# Fitting an antibody around a tryptophan on a Streptomyces deacetylase

A tryptophan on a target loop sat at the heart of this binding site, contacted by all three heavy-chain CDR loops of an antibody Fv. The target was a PIG-L family deacetylase from Streptomyces, possibly just one domain of it. Nothing was measured in a lab: every structure and every effect described here was a computed prediction.

Target sequence: MAGDGSGRLTVTAIGPSGLGTFARRQTAASGGWGEWQPLFGWSAAAPALAVNADGRLEAFSLSPGGARLNHRWQTSPGGDVHPGGEFGEPGIRLVATPTAALDATGRLHVFAVTVAGRIRRRVQSGPSGGWHPWTAFGDRTVAPVVAGTPAL

Starting antibody: VH: QVQLVQSGAEVKETGESLNISCKVSGNSSTDSYISWVRQMPGNGLEWMGRIFPDDSYINYRPSFQGHVTISADKSTSTAYLQWRSLKASDTAMYYCARESPTWDKSTRKYILEVIWGQGTMVTVSS VL: EIVMTQSPLTLPVTPGAPASISCRSSQSLLNELGNLFLDWYLQKPGQSPQLLIYLASRRASGVPDRFSGSGSGTDFTLKISRVEAEDVGVYYCMQSLDTLDFGQGTRLEIK

Backbone model:
Amino acid sequence: MAGDGSGRLTVTAIGPSGLGTFARRQTAASGGWGEWQPLFGWSAAAPALAVNADGRLEAFSLSPGGARLNHRWQTSPGGDVHPGGEFGEPGIRLVATPTAALDATGRLHVFAVTVAGRIRRRVQSGPSGGWHPWTAFGDRTVAPVVAGTPAL
Amino acid sequence: QVQLVQSGAEVKETGESLNISCKVSGNSSTDSYISWVRQMPGNGLEWMGRIFPDDSYINYRPSFQGHVTISADKSTSTAYLQWRSLKASDTAMYYCARESPTWDKSTRKYILEVIWGQGTMVTVSS
Amino acid sequence: EIVMTQSPLTLPVTPGAPASISCRSSQSLLNELGNLFLDWYLQKPGQSPQLLIYLASRRASGVPDRFSGSGSGTDFTLKISRVEAEDVGVYYCMQSLDTLDFGQGTRLEIK
């Protein structure tokens, strides 16, 4: 679940056994909820959400086996969702849906844990902008994260 | 549109290995599971397991785990069901099925679209 | 694994008569989004299974309106208002809530 710059909440859900994912957004900042809309296909968990500095939502969905990380985003705040594409690192398998957070400069950071226990990070090249390549975060192997999808 | 074409019928002896195939053609997406379903002579349908070819994620029904191997080659859009050593009890029709999530606009619900192959008859004599 | 139980297993019917097949699941097939993950299939002699009913009650494209499905939770029914010769075959209920599981099948026969 995440709130955008207009104060509206968005929640994601996943079907049984990873059969499709959906998003549902508030119709107003403290109003009711709109219709469920399809977001991704087969997935390991409900998509992670993050909000850009400009209020556009970013969504990330991990494939059932963790080998592919899919990415979609709003093209404007509250607007249509871009069809998206692959966001993950080629040849890298993740243990869980990544987490994402906005930094003080307005750039999103996406953190992922590989099956080998390494932390990988991808950072926007500018506020609400494109993305730098994946890089290492830290210098040690960690145990895989078991907490699941981030709250943001 | 999308079609699943299975390899031809097999007549084998106990102890032999076997690899049968299921090729997906048409407007095929890698965002789909391929399941294998067994139908023993005169009996119903039994789900054996599935593979997500895009990332080689496999689920087996526990009773089939270790008795067969499911695999895929996404470059050829082909899934495989393999035995290292056939038993007479492996005599059956084997179907592959493609499982795709589809948003049904008329009901505003996700449905599971399942497209079946034509089946591969495997006969194992002792 | 969700156990799917069909009855009857053999259903002889007179042409033009109604038929009814029941299916019971070992756990609810309703998800939190309001979807009933129960489908009905017909397997005609020598053919692959073909979809009749999805979401417990929706007819697949091209399926005659003499076929109807109903039910909720764990109890489901397929009805044929007037059985025709082309309806001969084995009927399966299938759950798709978590992987796939099939009922034992109901063989519909013309008397």

Antibody residues carry H: or L: for the heavy or light chain, and target residues, such as that tryptophan, W42, have no prefix. Numbering is sequential along each chain. Each variant was compared with the parent sequence, meaning the best design up to that point, and only improvements were carried forward.

## CDR-H3 along the target's strands

The first swap, H:Y110F, removed the hydroxyl from a tyrosine that rested against G20 and F22 and hydrogen-bonded to the F40 backbone. Were the binder to take it on, the predicted result would be essentially no change in binding. The phenylalanine lay against P38 instead, suggesting that the hydrogen bond was dispensable.

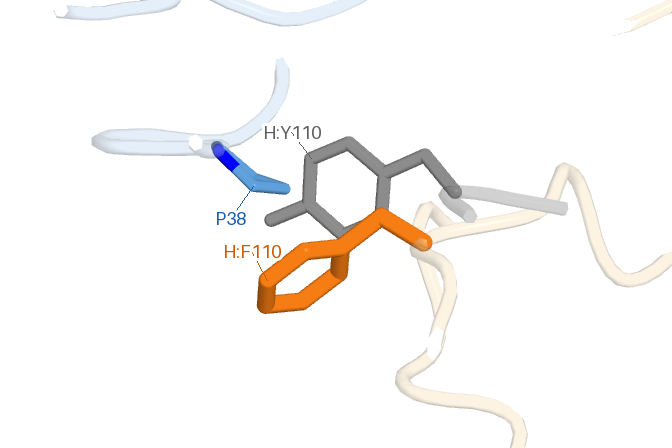
H:Y110F near P38, with the old binder laid onto the new pose; close-ups show the old side chain in gray, the new in orange and target residues in blue. Each close-up shows one of several predicted models, with close polar atoms joined by dashes; a bond that most other predictions lack is treated as absent in the text.

H:P101K replaced a proline nestled among L19, G41 and W42. This variant behaved as a compromised binder in the modelling. Lysine kept only L19, while H:Y33 lost P64 and the H:E99 backbone lost its hydrogen bond to W42. A long, charged side chain probably suited this nonpolar spot poorly.

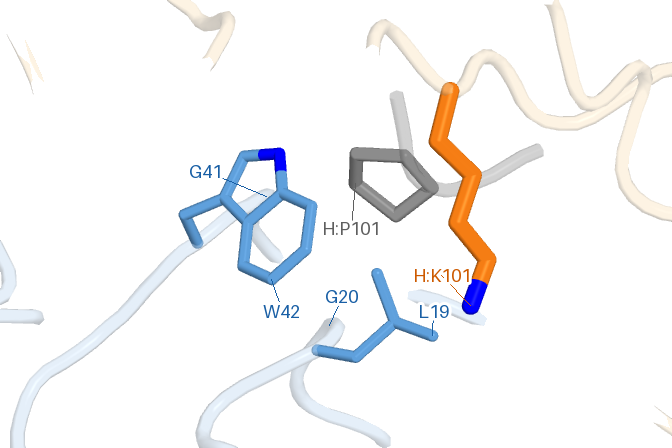
H:P101K beside L19, G20, G41 and W42.

## The rings against W42 and P64

H:F52I exchanged a CDR-H2 ring lying against W42 and P64 for a branched side chain. Predicted binding strength seemed far lower than for the parent sequence. No reliable pose emerged, but isoleucine may have lacked the broad, flat face needed to cover both residues.

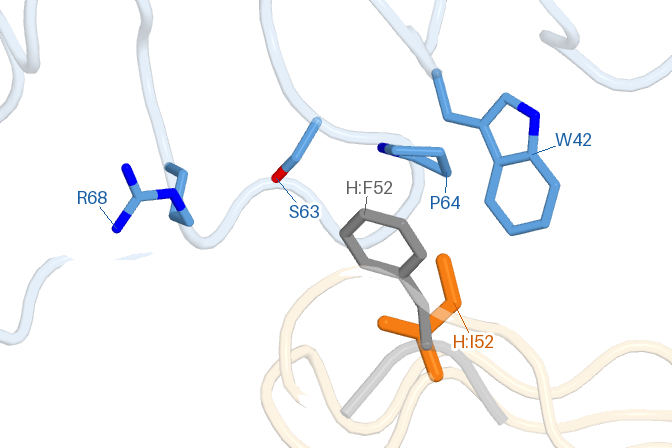
H:F52I with W42, S63, P64 and R68.

The next variant paired H:Y33I with L:L97I. The CDR-H1 tyrosine also touched W42 and P64, while the CDR-L3 leucine met P16 and hydrogen-bonded through its backbone to S17. Were the binder to adopt both, a large loss of binding would be expected. The antibody could not be placed with confidence. Losing the ring was a plausible cause, although neither swap was tested alone.

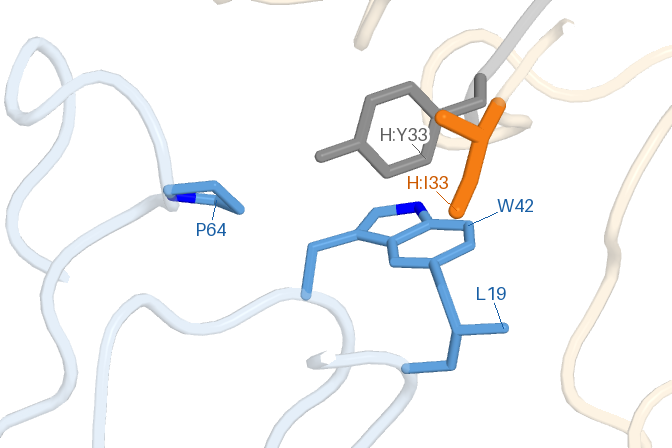
H:Y33I among L19, W42 and P64.

## The surface around L19

H:P101L and H:Y110K together changed the proline beside L19, G41 and W42 and the tyrosine beside G20, F22 and F40. The modelled variant behaved much like the parent sequence. Leucine kept all of the proline's partners, and H:D31 gained contact with W42. Lysine lay along F22 and P38 and preserved the bond to the F40 backbone. Each replacement apparently supplied similar chemistry, though opposing effects could have cancelled.

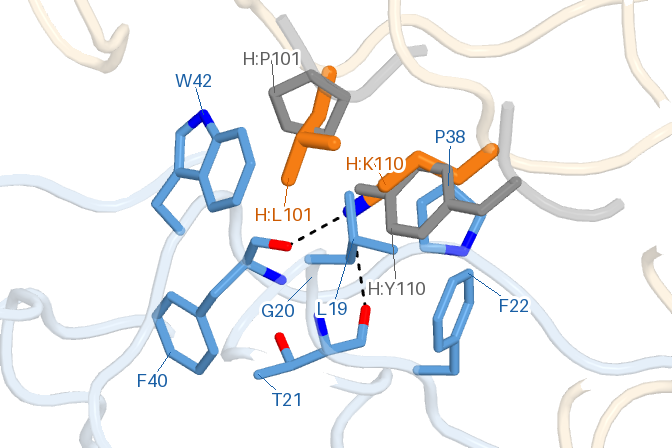
H:P101L and H:Y110K with L19, F22, P38, F40 and W42.

H:Y33L and L:F37G removed two rings, the first touching W42 and P64, the second touching L19. Computed binding strength seemed far below that of the parent sequence. Leucine reached only W42, and glycine made no lasting contact. The H:E99 bond to W42 and the L:N31 contact with P16 also disappeared. Thinner packing probably hurt, but the blame could not be divided between the swaps.

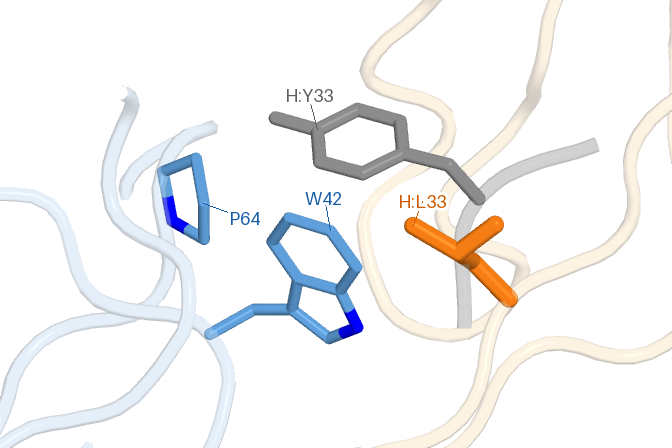
H:Y33L next to W42 and P64.

Another variant combined H:S100T, at a serine that only grazed W42, with H:Y110F, at the tyrosine contacting G20, F22 and F40. Were the binder to take on this pair, the predicted result would be improved binding, and it became the parent sequence. Threonine still only grazed W42, while phenylalanine covered G20, F22 and P38. Since H:Y110F alone had been neutral, threonine may have helped the loop seat the ring.

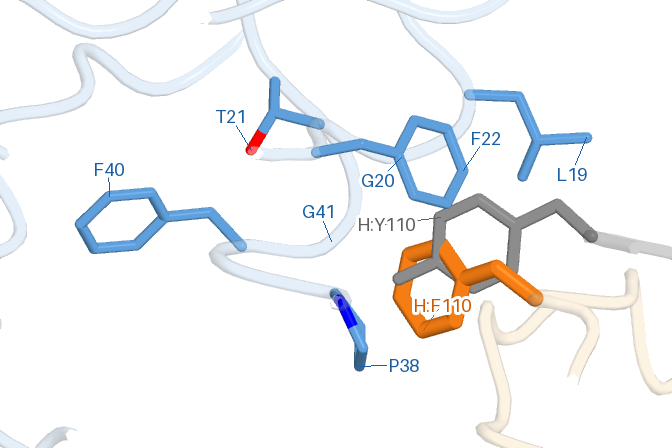
H:Y110F amid target residues including G20, F22, P38 and F40.

## The heavy-chain rim around W42

H:Y33D put an acid in place of the tyrosine against W42 and P64. The variant behaved as a severely compromised binder in the prediction, with no trustworthy pose. A short, charged side chain was probably a poor partner for two largely nonpolar rings.

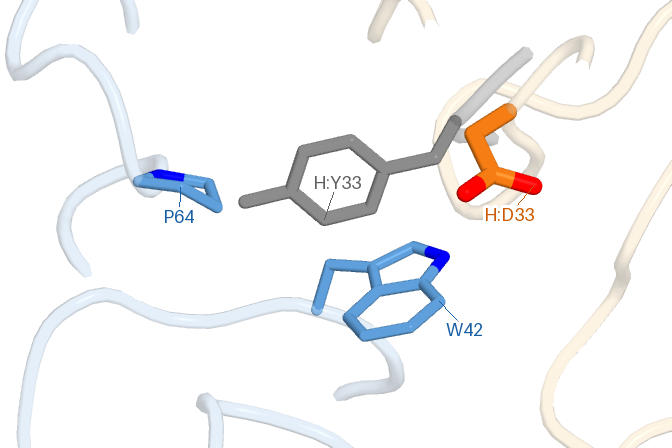
H:Y33D alongside W42 and P64.

H:R50L replaced a CDR-H2 arginine that only brushed S17 and W42. Predicted binding strength seemed much lower than for the parent sequence, and again the pose was uncertain. Such faint contacts did not explain the drop. The arginine may have supported neighbouring antibody residues.

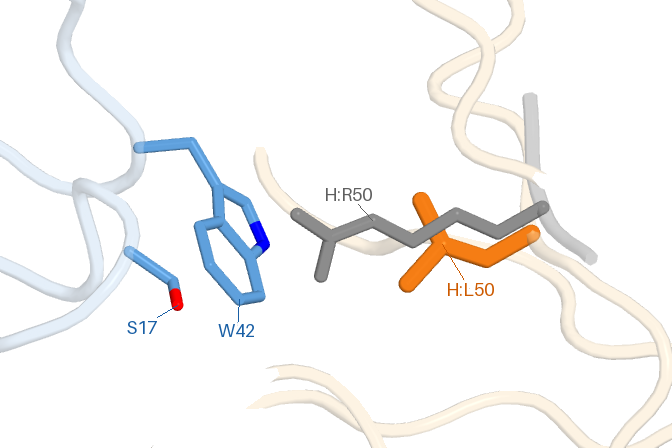
H:R50L near S17 and W42, with the variant laid onto the earlier design's pose.

H:S32R and L:D98R introduced arginines at a serine on the fringe of W42 and an aspartate hydrogen-bonded to S17. Were the binder to carry both, the expected result would be a steep loss of binding. H:R32 merely skimmed G41 and W42, and L:R98 lost the S17 bond. Nearby contacts shuffled: H:D31 traded its bond to the W42 backbone for one to the G41 backbone, and H:D55 lost its bond to R93. Bulk or charge at either position could have been responsible.

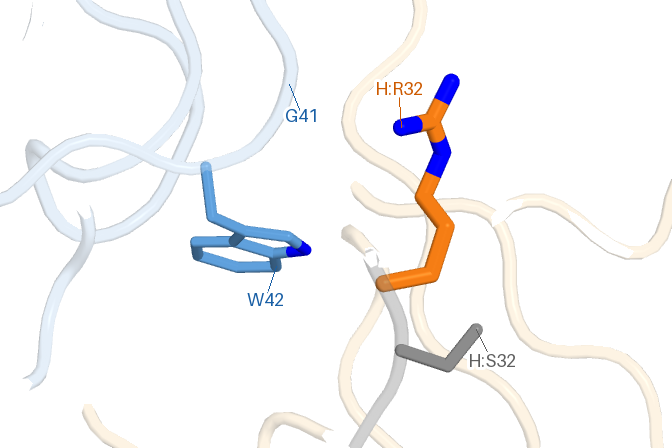
H:S32R beside G41 and W42.

H:S32V gave that same serine at the edge of W42 a small, nonpolar replacement. This variant behaved as an improved binder in the modelling and became the parent sequence. Valine hardly touched W42 either, so the contacts offered no explanation. Its branched side chain perhaps steadied CDR-H1 beside H:Y33.

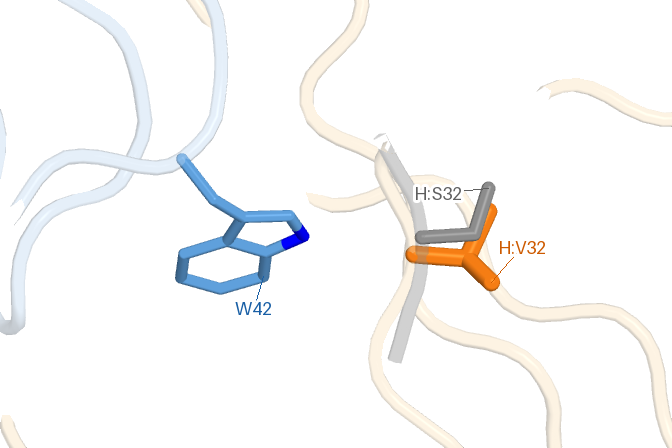
H:S32V next to W42.

H:F52I returned alongside H:E99I, changing both the ring against W42 and P64 and the glutamate whose backbone bonded to W42. Computed binding strength seemed far lower than for the parent sequence. H:I52 touched only P64, H:I99 lost the hydrogen bond, and H:D31 lost its own bond to the W42 backbone. The enclosure around the tryptophan appeared to loosen. Because H:F52I had already been costly alone, the effect of H:E99I remained unclear.

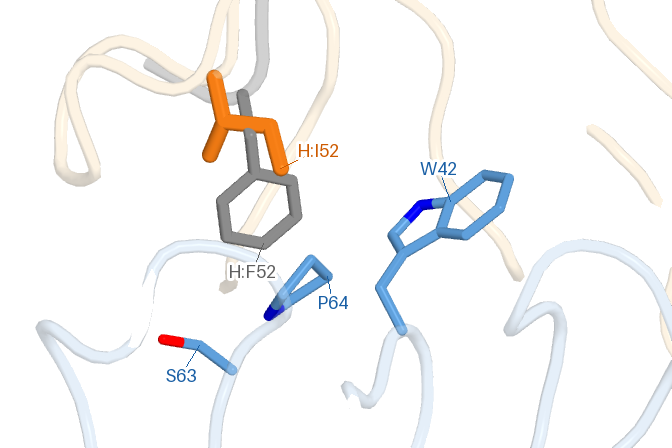
H:F52I with W42, S63 and P64.

## From F22 to P16

H:F110Y restored the hydroxyl to a ring that now contacted L19, G20, F22 and P38. Were the binder to revert in this way, a loss of binding would be predicted. Tyrosine gave up L19 without recovering its bond to F40. A hydroxyl is costly to bury without a partner, which may explain why phenylalanine was preferred in this background.

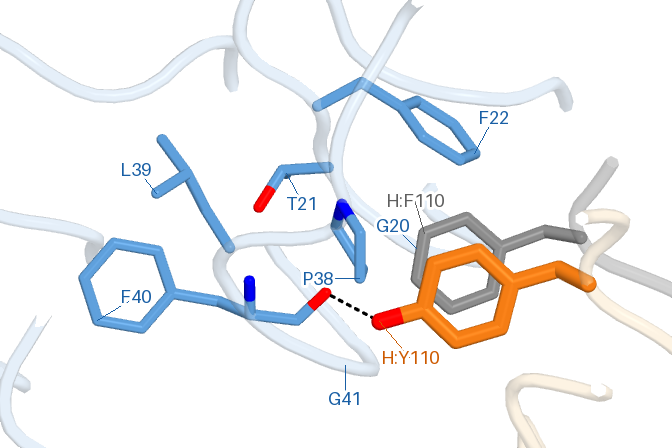
H:F110Y among target residues including G20, F22, P38 and F40.

L:F37Y added a hydroxyl to the CDR-L1 ring resting on L19. The modelled variant behaved as a better binder and became the parent sequence. Tyrosine contacted P16 instead, and H:W103 picked up F22 and Q37, while L:L33 left W36 and L:D98 lost its S17 bond. No new hydrogen bond appeared for the hydroxyl, so the gain may have come from repacking across both chains.

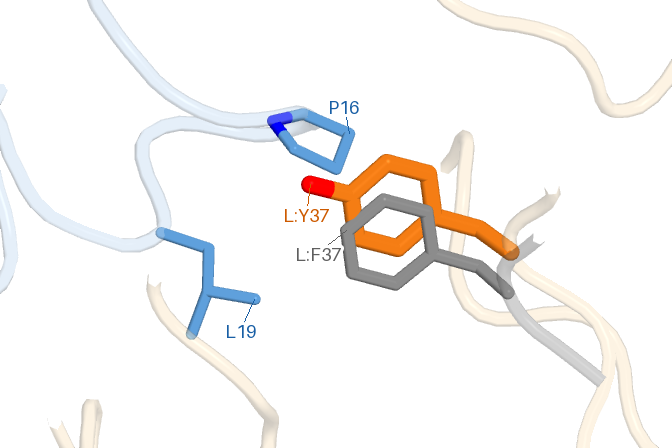
L:F37Y with P16 and L19.

## The base of CDR-H3 and the tip of CDR-H2

H:T100S removed a methyl group from the threonine that grazed W42. Predicted binding strength seemed level with the parent sequence, so threonine stayed. Serine made only glancing contact with L19 and W42. Any help that threonine had offered earlier was apparently no longer needed.

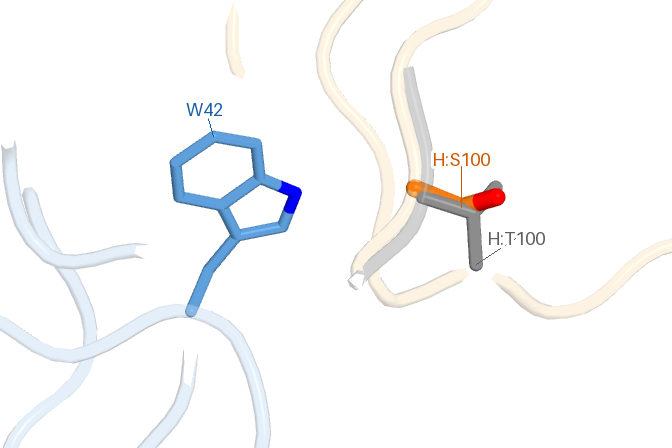
H:T100S near W42.

H:D54N and H:Y57F neutralised an aspartate salt-bridged to R68 and took the hydroxyl off a tyrosine lying over P64 and G65. Were the binder to accept both, little change in binding would be expected, and neither was kept. Asparagine scarcely reached R68, while phenylalanine held P64 and G65 and added T149. The salt bridge may have been worth little, or the new contact may have offset its loss.

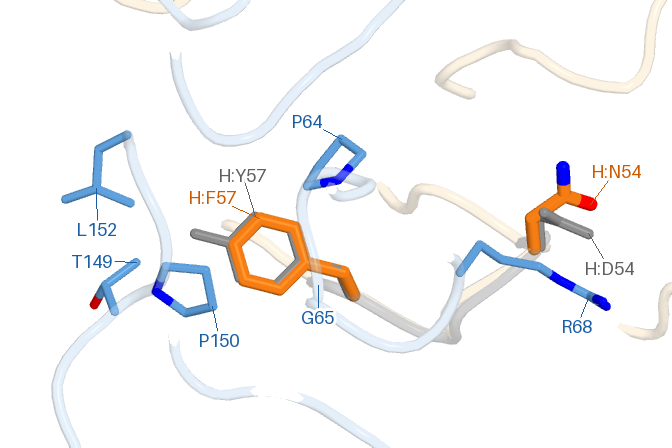
H:D54N and H:Y57F with target residues including P64, G65, R68 and T149.

## The whole interface

The best design carried H:S32V, H:S100T, H:Y110F and L:F37Y, and was predicted to bind far better than the starting antibody, with a confidently modelled interface.

Final antibody: VH: QVQLVQSGAEVKETGESLNISCKVSGNSSTDVYISWVRQMPGNGLEWMGRIFPDDSYINYRPSFQGHVTISADKSTSTAYLQWRSLKASDTAMYYCARETPTWDKSTRKFILEVIWGQGTMVTVSS VL: EIVMTQSPLTLPVTPGAPASISCRSSQSLLNELGNLYLDWYLQKPGQSPQLLIYLASRRASGVPDRFSGSGSGTDFTLKISRVEAEDVGVYYCMQSLDTLDFGQGTRLEIK

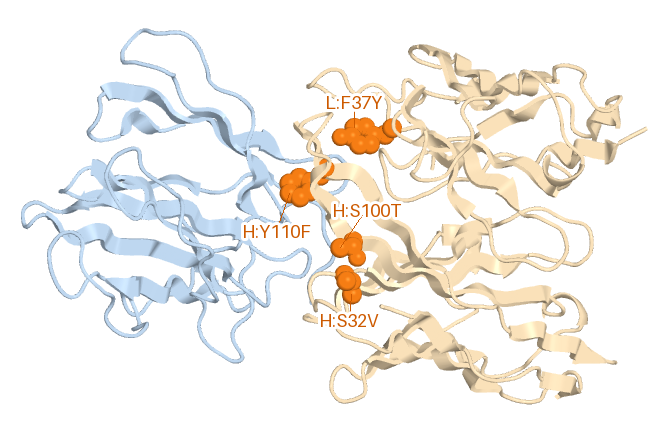
The whole final complex, with the target in pale blue, the binder in pale orange and side chains that differ from the start as orange spheres.

Above all, the predictions favored aromatic rings at H:33 and H:52 against W42 and P64, since every variant that removed either fared far worse. They also favored keeping arginine at H:50, despite its faint contacts. Near W42, a small nonpolar valine suited H:32, and proline suited H:101, where leucine was tolerated within a double swap.

Toward F22 and P38, phenylalanine was preferred at H:110 once other swaps were in place, while tyrosine was preferred at L:37 beside P16. There appeared to be more freedom at H:100 and in the H:54 and H:57 pair. The changes to avoid, by these predictions, were stripping rings from around W42, putting aspartate at H:33 or lysine at H:101, and adding arginines at H:32 and L:98 together.